Substitutions in a minibinder against an Ignicoccus cupin

The target is the Cupin 2 conserved barrel domain protein from Ignicoccus, or possibly one domain of it.

Target sequence: MVCKPKVVKWDEVEAKEVPREVATKTTIRWVIGPGEAPTFYLRVFEVEPGGEIFEHSHPWEHEIFVLNGKGIVRINGEEYEVGPGTVLYIPPCSKHYYKNTGDEVLRFICIIPKEGAK

Starting binder sequence: SRLLRRLRNFPGVSAADRARAVEIARKVVRKYETGENTVTEDDYRFLRRLRREHPEFFALWATIVRKRAGLQ

Predicted complex (target, then binder):
């Protein structure tokens, strides 16, 4: 059981490039990740203008809060425009795709259950 | 695994394309496990074509690669 608190600025956590095989112009920060929490993890994604995260699906959900920028998120074929303050719930086994359609970084919090990091 | 079997047996995609996609997935997993990168620009061109022509197959491919390479 993890009993150690963590208090950090999100941008103090190292960003890692999301591989070009699955995204373009995208970085991820595992702000609260495996070994630091028992049930779910908090990641921050940044997608530069014109970048995309390619369509995929998996048996776990996402809870997403958009912090900056604008874009499109397609979920099971339906497109949604997103911007600061937009909250999304992406159910398990949903096909989903992201694109930055603006001229600023698209930044969002993405929470997954621990099963999504295995 | 169940996901890998789905990839190898995916209907509507040629056996050659399925086999090459699996091979590229192994290269990508090896790249992120060991740092040895043998993925070529031809491989990326193939993946772009696959994404365009077989989006459902590519989505499964991406799902497998993300999971096995720890890129979630």
């Amino acid at each position: 059981m993890v009993c150690k608190p963590k208090v950090v600025k999100w941008d103090e956590v190292e960003a890692k490039e999301v591989p070009r095989e699955v995204a373009t112009k995208t970085t991820i920060r595992w702000v609260i990740g495996p070994g630091e929490a028992p049930t779910f993890y908090l990641r921050v994604f940044e997608v530069e203008p014109g970048g995309e995260i390619f369509e995929h699906s998996h048996p776990w959900e996402h809870e997403i809060f958009v912090l900056n920028g604008k874009g499109i998120v397609r979920i099971n074929g339906e497109e949604y425009e997103v911007g600061p303050g937009t909250v999304l719930y992406i159910p398990p086994c949903s096909k989903h795709y992201y694109k930055n359609t603006g001229d600023e970084v698209l930044r969002f919090i993405c929470i997954i259950p621990k099963e999504g990091a295995k | 695994s169940r996901l890998l079997r789905r990839l190898r047996n995916f209907p509507g995609v040629s056996a050659a394309d399925r086999a090459r996609a699996v091979e590229i997935a192994r290269k990508v997993v090896r790249k992120y496990e060991t740092g040895e990168n043998t993925v070529t620009e031809d491989d990326y061109r193939f993946l772009r074509r696959l994404r365009r022509e077989h989006p459902e197959f590519f989505a499964l491919w991406a799902t497998i690669v993300r999971k096995r390479a720890g890129l979630q």

Every structure and every effect on binding described here is a model's estimate, presumably a sensible one, and none has been measured.

1. What does Tyr44Lys + Phe58Tyr + Ala59Arg do to the parent sequence, meaning the best binder so far? In binder helix 3, Tyr44 lies against target Arg20 and Glu21, hydrogen-bonding to the latter. In helix 4, Phe58 meets target Phe54, and Ala59 grazes target Glu55 and His56. Prediction: Binding is weaker, so the parent stays. The model cannot place this candidate reliably. Losing the tyrosine's ring and hydroxyl is one possible cause.

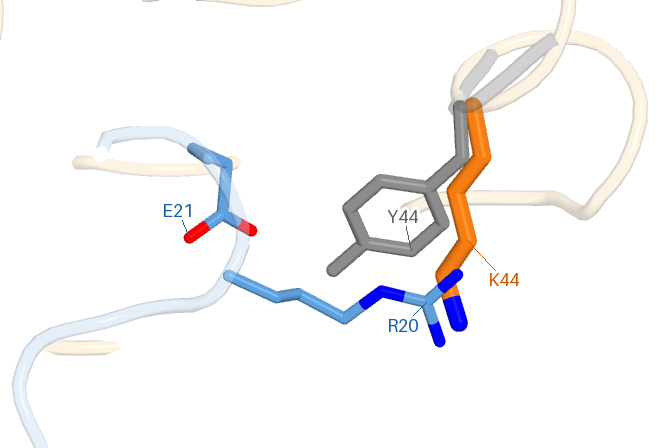
Tyr44Lys near target Arg20 and Glu21, with the candidate laid onto the parent's pose; in the close-ups, old side chains are gray, new ones orange and target residues blue. Throughout, dashed lines are the polar contacts of just the one model drawn; a bond that most other predictions lack is treated as absent in the text.

2. How does Lys31Arg + Ala59Leu fare? Lys31, in binder helix 2, forms a salt bridge with target Glu21, while Ala59 hardly reaches target Glu55 and His56. Prediction: The pair is expected to enhance affinity, and this candidate becomes the parent sequence. Arg31 keeps the salt bridge, and Leu59 rests against target Glu55, His56 and Lys95. Leucine plausibly fills space that alanine leaves empty, though arginine may contribute too.

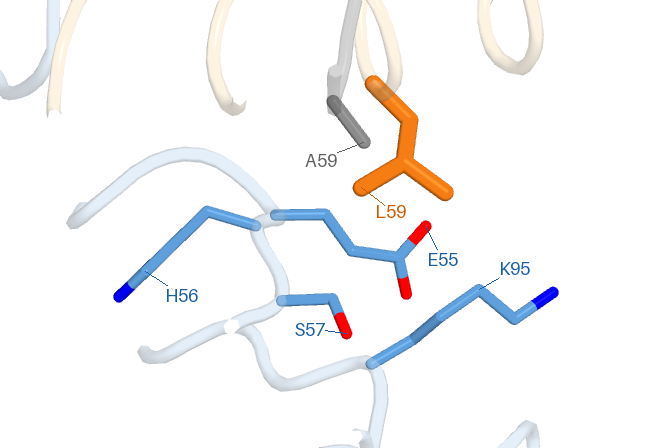
Ala59Leu with target Glu55, His56, Ser57 and Lys95.

3. What follows from Tyr44Pro + Arg51His + Arg66Lys? Tyr44 holds target Arg20 and Glu21, and Arg51, also in helix 3, leans on target Phe54. Arg66, in helix 4, contacts target Val22 and His56 and hydrogen-bonds to the Val22 backbone. Prediction: The candidate is far less likely to bind, by the model, and is dropped. No dependable pose emerges. Proline removes the tyrosine's contacts and may distort the helix, but its share of the loss is unknown.

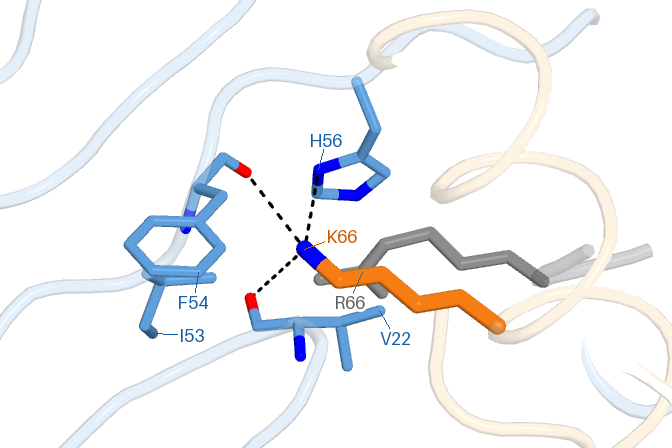
Arg66Lys with target Val22, Ile53, Phe54 and His56.

4. What happens with Phe58Tyr alone? The binder's Phe58 ring sits against target Phe54. Prediction: Binding is essentially unchanged, and the parent is retained. Tyr58 keeps the ring contact and adds a hydrogen bond to the backbone of target Glu21, which binder Leu47 now also touches. The new bond may only repay the cost of taking a hydroxyl out of water.

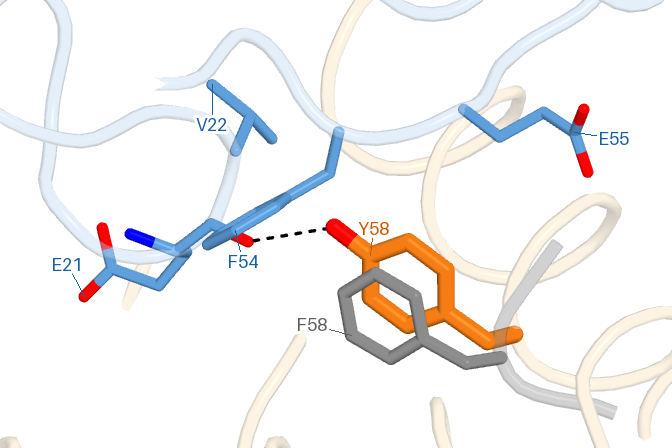
Phe58Tyr with target Glu21, Val22, Phe54 and Glu55.

5. What about Phe58Tyr + Trp61Phe + Arg66Trp, all in helix 4? Phe58 touches target Phe54, Trp61 touches target Glu21, and Arg66 engages target Val22 and His56. Prediction: Binding is much stronger, and all three substitutions enter the parent sequence. Tyr58 again bonds to the Glu21 backbone, Phe61 stays on Glu21, and Trp66 spreads over target Val18, Val22, Ile53 and His56. Binder Val65 gains contact with target Pro19 and Glu21. A broad ring should suit the largely nonpolar patch under position 66. Since Phe58Tyr alone changes little, the gain probably needs at least one of its companions.

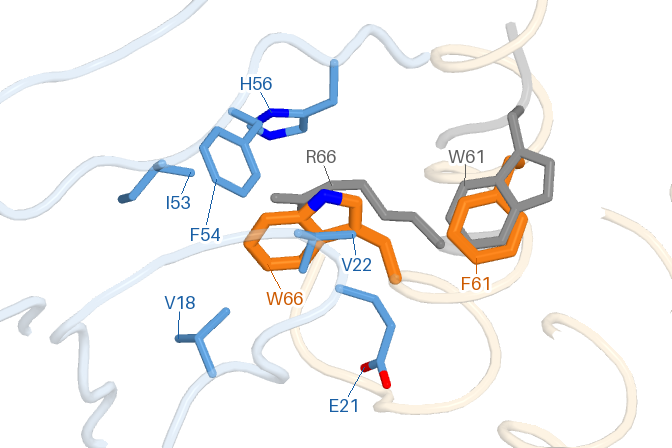
Arg66Trp and Trp61Phe with target Val18, Glu21, Val22, Ile53, Phe54 and His56.

6. How does the model judge Arg51Lys + Val65Thr + Gln72Ala? Arg51 rests on target Phe54, Val65 on target Pro19, Glu21 and Val22, and the terminal Gln72 on target Trp60. Prediction: The set is expected to reduce affinity sharply and is discarded. Lys51 and Thr65 keep their partners, with Thr65 adding a hydrogen bond to Glu21, but Ala72 only brushes the target. Binder Glu56 and Leu59 both lose target Lys95. Thinner packing may outweigh the added bond.

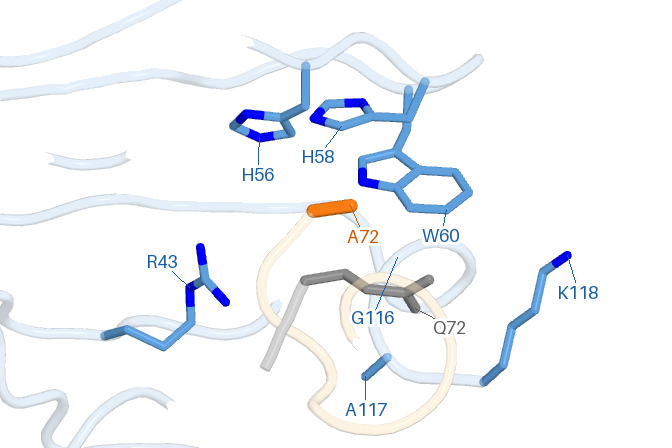
Gln72Ala with target Arg43, His56, His58, Trp60 and Gly116 to Lys118.

7. What is the effect of Leu59Arg + Ala62Val in helix 4? Leu59 lies against target Glu55, His56 and Lys95, and Ala62 skims target Val22. Prediction: Binding is much weaker, so the parent stands. Arg59 keeps the same neighbors but brings a positive charge close to Lys95. Val62 presses on target Val22, Phe54 and His56, while binder Glu41 loses its salt bridge to target Arg20. Charge repulsion, crowding or both may shift the binder.

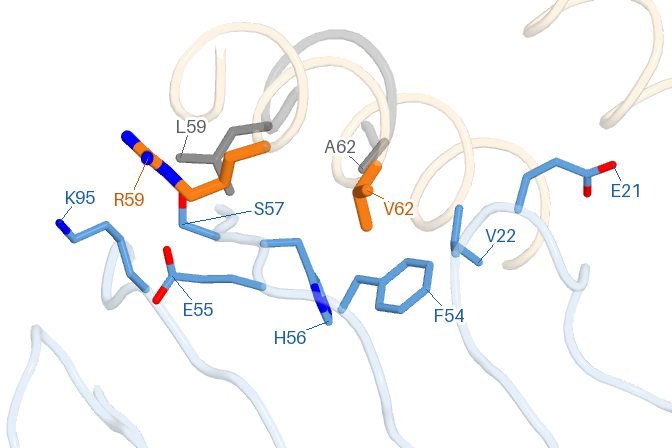
Leu59Arg and Ala62Val with target Glu21, Val22, Phe54 to Ser57 and Lys95.

8. Where does Tyr44Trp + Glu56Gln + Gln72Phe lead? Tyr44 hydrogen-bonds to target Glu21, Glu56 in helix 4 pairs with target Lys95, and Gln72 touches target Trp60. Prediction: These substitutions greatly diminish binding and are not kept. Trp44 still covers target Arg20 and Glu21 but lacks the hydrogen bond, and neutral Gln56 gives up the salt bridge. Phe72 meets target His58 and Trp60 and bonds through its backbone to target Arg43, apparently too little to compensate.

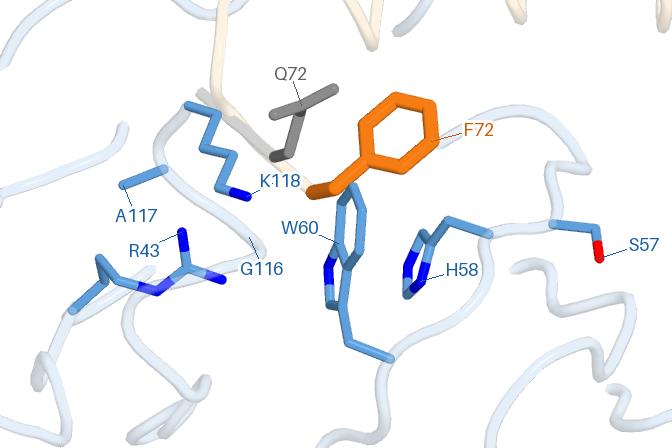
Gln72Phe with target Arg43, Ser57, His58, Trp60 and Gly116 to Lys118.

9. What comes of Tyr58Phe + Phe61Trp + Leu71Met? Tyr58 bonds to the backbone of target Glu21, and Phe61 touches that residue. Leu71, in the binder's tail, nestles against target Val18, Ile28 and Trp30. Prediction: The model finds binding far less likely, and the parent is unchanged. Phe58 loses the hydrogen bond, Trp61 stays on Glu21, and Met71 finds no lasting contact. Binder Val65 and Ala69 leave target Pro19. The released tail may matter, as may undoing two substitutions from candidate 5.

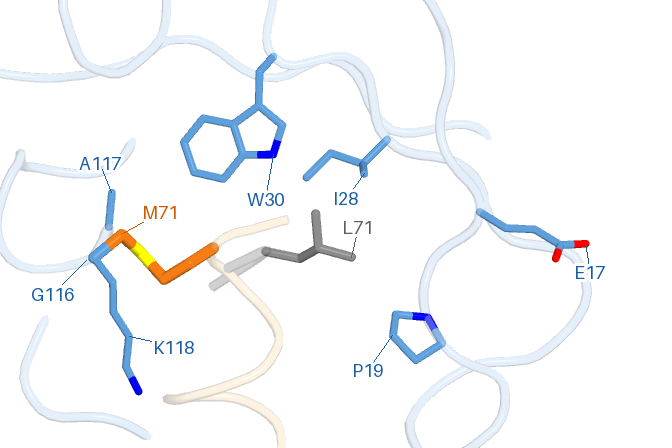
Leu71Met with target Glu17, Pro19, Ile28, Trp30 and Gly116 to Lys118.

10. How does Arg31Lys + Tyr44Phe compare? Both binder residues engage target Glu21, Arg31 through a salt bridge and Tyr44 through a hydrogen bond. Prediction: A large drop in affinity is expected, and the candidate is set aside. Lys31 preserves the bridge and Phe44 the ring contacts, but the hydrogen bond disappears, as does binder Val65's contact with Glu21. The missing hydroxyl is a likely cause, consistent with the other replacements of Tyr44, although lysine may share responsibility.

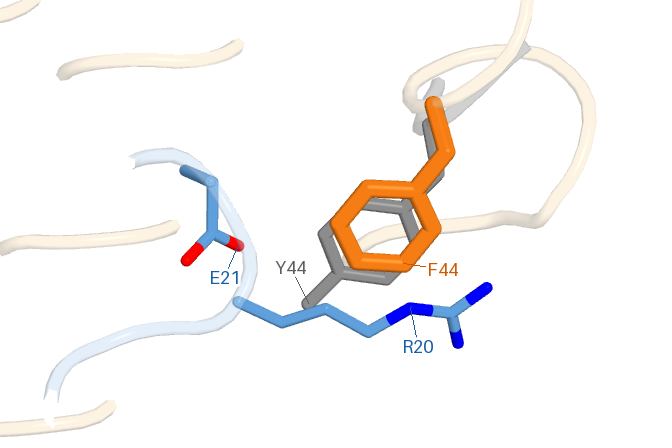
Tyr44Phe with target Arg20 and Glu21.

11. Does Lys67Arg matter? Lys67, in helix 4, has no persistent contact with the target. Prediction: Binding is weaker, and lysine stays. Arg67 just reaches target Lys118. Elsewhere, binder Thr63 gains a hydrogen bond to the backbone of target Ser57, while Ala69 loses target Pro19 and Leu71 loses target Ile28. A small displacement of the binder's end may explain the loss.

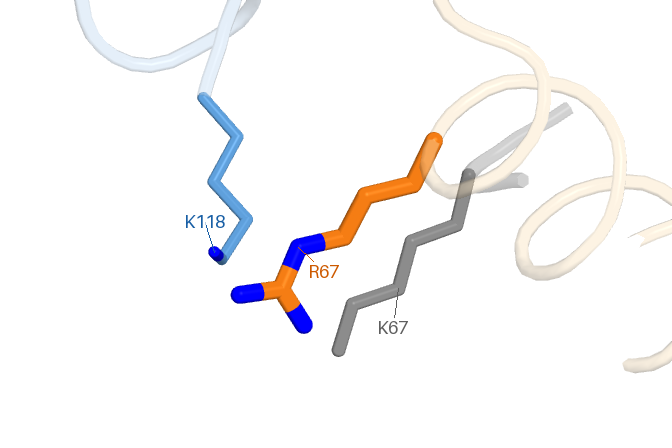
Lys67Arg with target Lys118.

12. What does Val28Ala do? Val28, in helix 2, sits against target Glu21. Prediction: This single substitution diminishes binding greatly and is not carried forward. Ala28 still touches Glu21, but binder Tyr44 no longer hydrogen-bonds to it and binder Val65 loses contact with it. Valine's bulk probably helps hold the glutamate where its other partners can reach it.

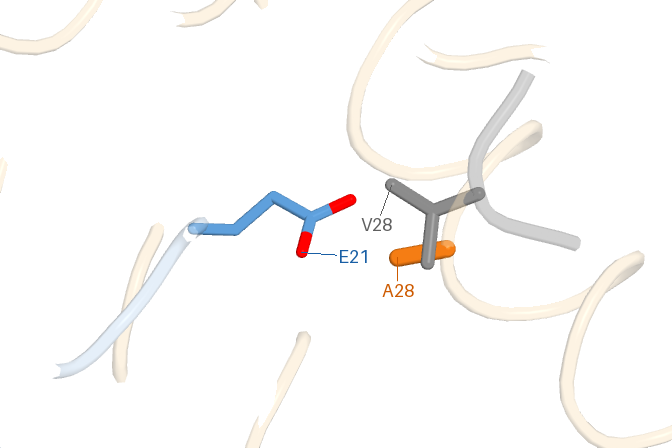
Val28Ala with target Glu21.

13. What results from Val39Pro + Leu47Arg + Gly70Ala? Leu47, in helix 3, contacts target Glu21. Val39 and Gly70, both in binder loops, lightly touch target Glu21 and Trp30, respectively. Prediction: The candidate is much less likely to bind, by the model, and the parent remains. Its position on the target is uncertain, so contacts cannot explain the result. Arginine might fit poorly in leucine's place, or the loop substitutions might restrict the backbone.

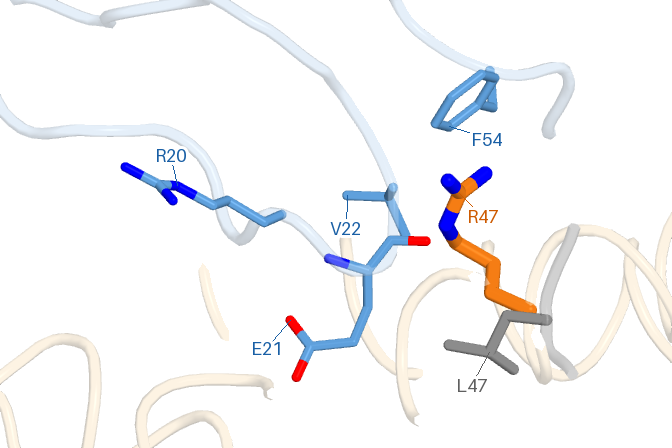
Leu47Arg with target Arg20, Glu21, Val22 and Phe54.

14. How does Thr63Arg turn out? Thr63, in helix 4, makes only glancing contact with target Ser57. Prediction: Affinity is expected to rise, and Arg63 joins the parent sequence. The longer side chain brushes target Ser57 and Pro59 without forming a salt bridge or hydrogen bond to them. Such light contacts do not explain the gain.

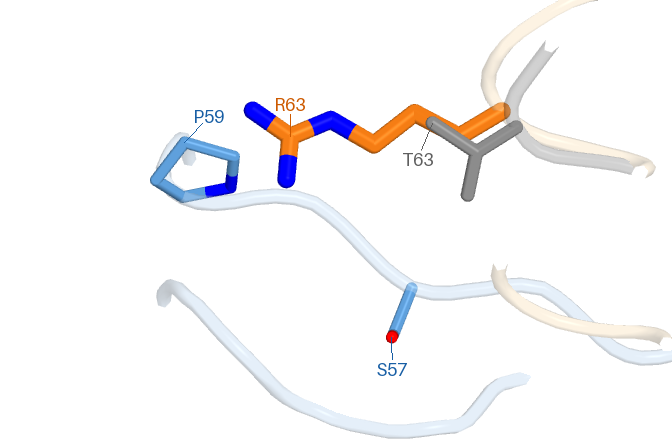
Thr63Arg with target Ser57 and Pro59.

15. What is the outcome of Glu41Arg + Arg51Lys + Val65Leu? Glu41, in helix 3, forms a salt bridge with target Arg20. Arg51 contacts target Phe54, and Val65 fits against target Pro19, Glu21 and Val22. Prediction: Binding is far weaker, and none of these is adopted. The model settles on no trustworthy arrangement. Reversing the charge at 41 could turn attraction into repulsion, and leucine could crowd the space at 65.

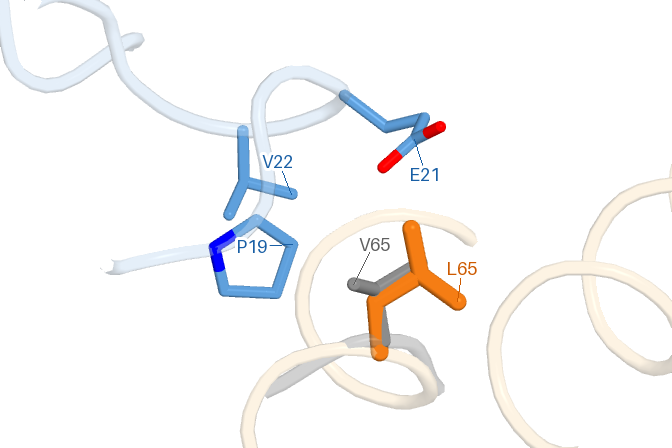
Val65Leu with target Pro19, Glu21 and Val22.

16. What happens with Arg31Ala + Lys67Asn + Leu71Tyr? Arg31 pairs with target Glu21, and Lys67 now grazes target Lys118. Leu71 touches target Val18 and Ile28, with a backbone hydrogen bond to target Arg43. Prediction: The combination is expected to reduce affinity substantially, so the parent is kept. Ala31 loses hold of the target, and Asn67 makes only faint contacts. Tyr71 meets target Pro19 and Ile28 and bonds to the backbone of target Glu17. The lost salt bridge and rearranged tail may both contribute.

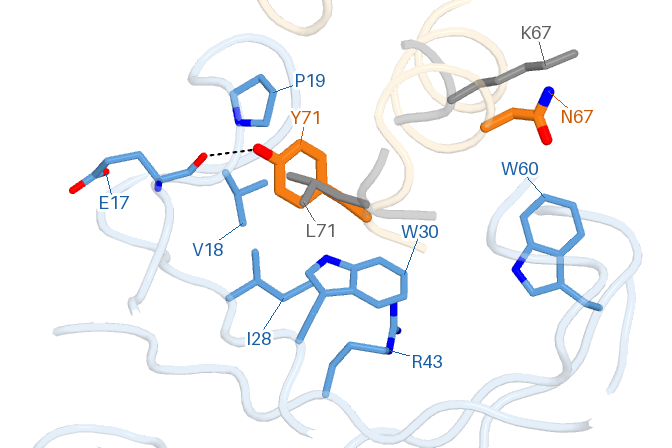
Leu71Tyr and Lys67Asn with target Glu17, Val18, Pro19, Ile28, Trp30, Arg43 and Trp60.

17. What does the model make of Phe61Lys + Trp66Met? Phe61 lies on target Glu21, and Trp66 covers target Val18, Val22, Phe45, Ile53 and His56. Prediction: Binding becomes much less likely, and the candidate is dropped. No convincing complex is found. Both substitutions trade a rigid ring for a flexible chain, which probably fills the interface less well, even though lysine could in principle pair with Glu21.

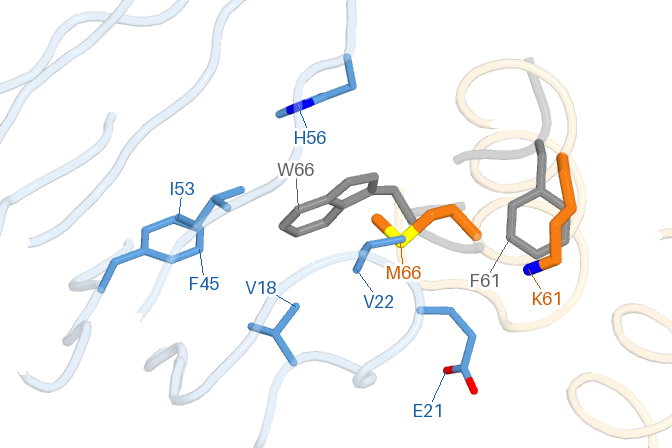
Trp66Met and Phe61Lys with target Val18, Glu21, Val22, Phe45, Ile53 and His56.

18. How does Tyr32Gln + Ala69Pro fare? Tyr32, in helix 2, just touches target Pro19, while Ala69, late in helix 4, sits firmly against it. Prediction: The pair diminishes binding markedly, leaving the parent in place. Neither new residue keeps a steady target contact. Binder Val65 also loses Pro19, and Phe61 loses target Glu21. Proline may disturb the end of the helix, though its effect is not isolated.

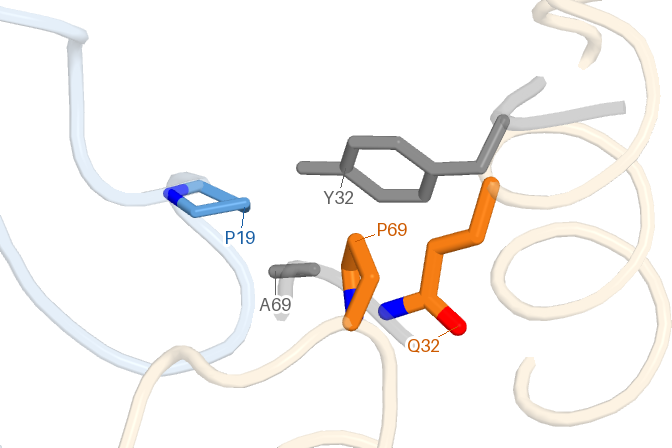
Ala69Pro and Tyr32Gln with target Pro19.

The best design overall is candidate 14, which carries Lys31Arg + Phe58Tyr + Ala59Leu + Trp61Phe + Thr63Arg + Arg66Trp. Its predicted binding is much stronger than that of the starting binder, and the model is confident of its interface.

Final binder sequence: SRLLRRLRNFPGVSAADRARAVEIARKVVRRYETGENTVTEDDYRFLRRLRREHPEFYLLFARIVWKRAGLQ

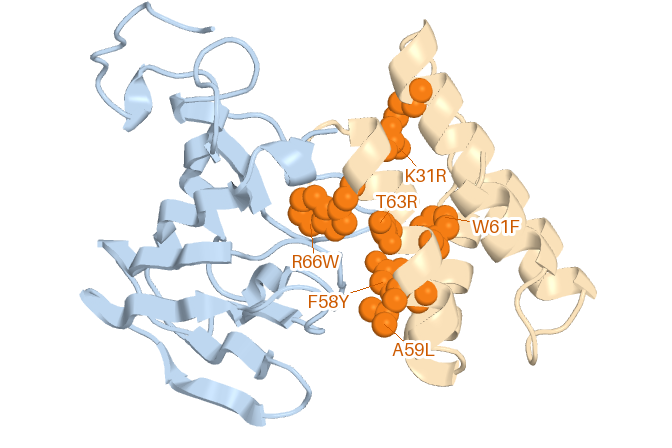
The whole final complex, with the target pale blue, the binder pale orange and the side chains that differ from the start shown as orange spheres.

The predictions favor a binder that encloses Glu21 on the target's Glu17 to Val22 loop. Binder Arg31 supplies the opposite charge, Tyr44 a hydrogen bond, and Tyr58 a bond to the backbone, while Val28, Leu47, Phe61 and Val65 provide nonpolar walls. Nearby, the model favors a large aromatic at binder position 66 for the patch around target Val18, Val22, Phe45 and Ile53, small residues at 62 and 69, and leucine at 59 and 71. Around the edge, acidic binder residues at 41 and 56 match target Arg20 and Lys95, Arg51 and Tyr58 cover target Phe54, and Gln72 rests on target Trp60. Arginine is preferred to threonine at 63, for unclear reasons.

On the binder, the predictions argue against shrinking Val28 or putting arginine at 67, each tested alone. Less certainly, because these come in combinations, they disfavor replacing Tyr44, removing the rings at 61 and 66, placing positive charge at 41 or 59, and putting proline into the contacting helices.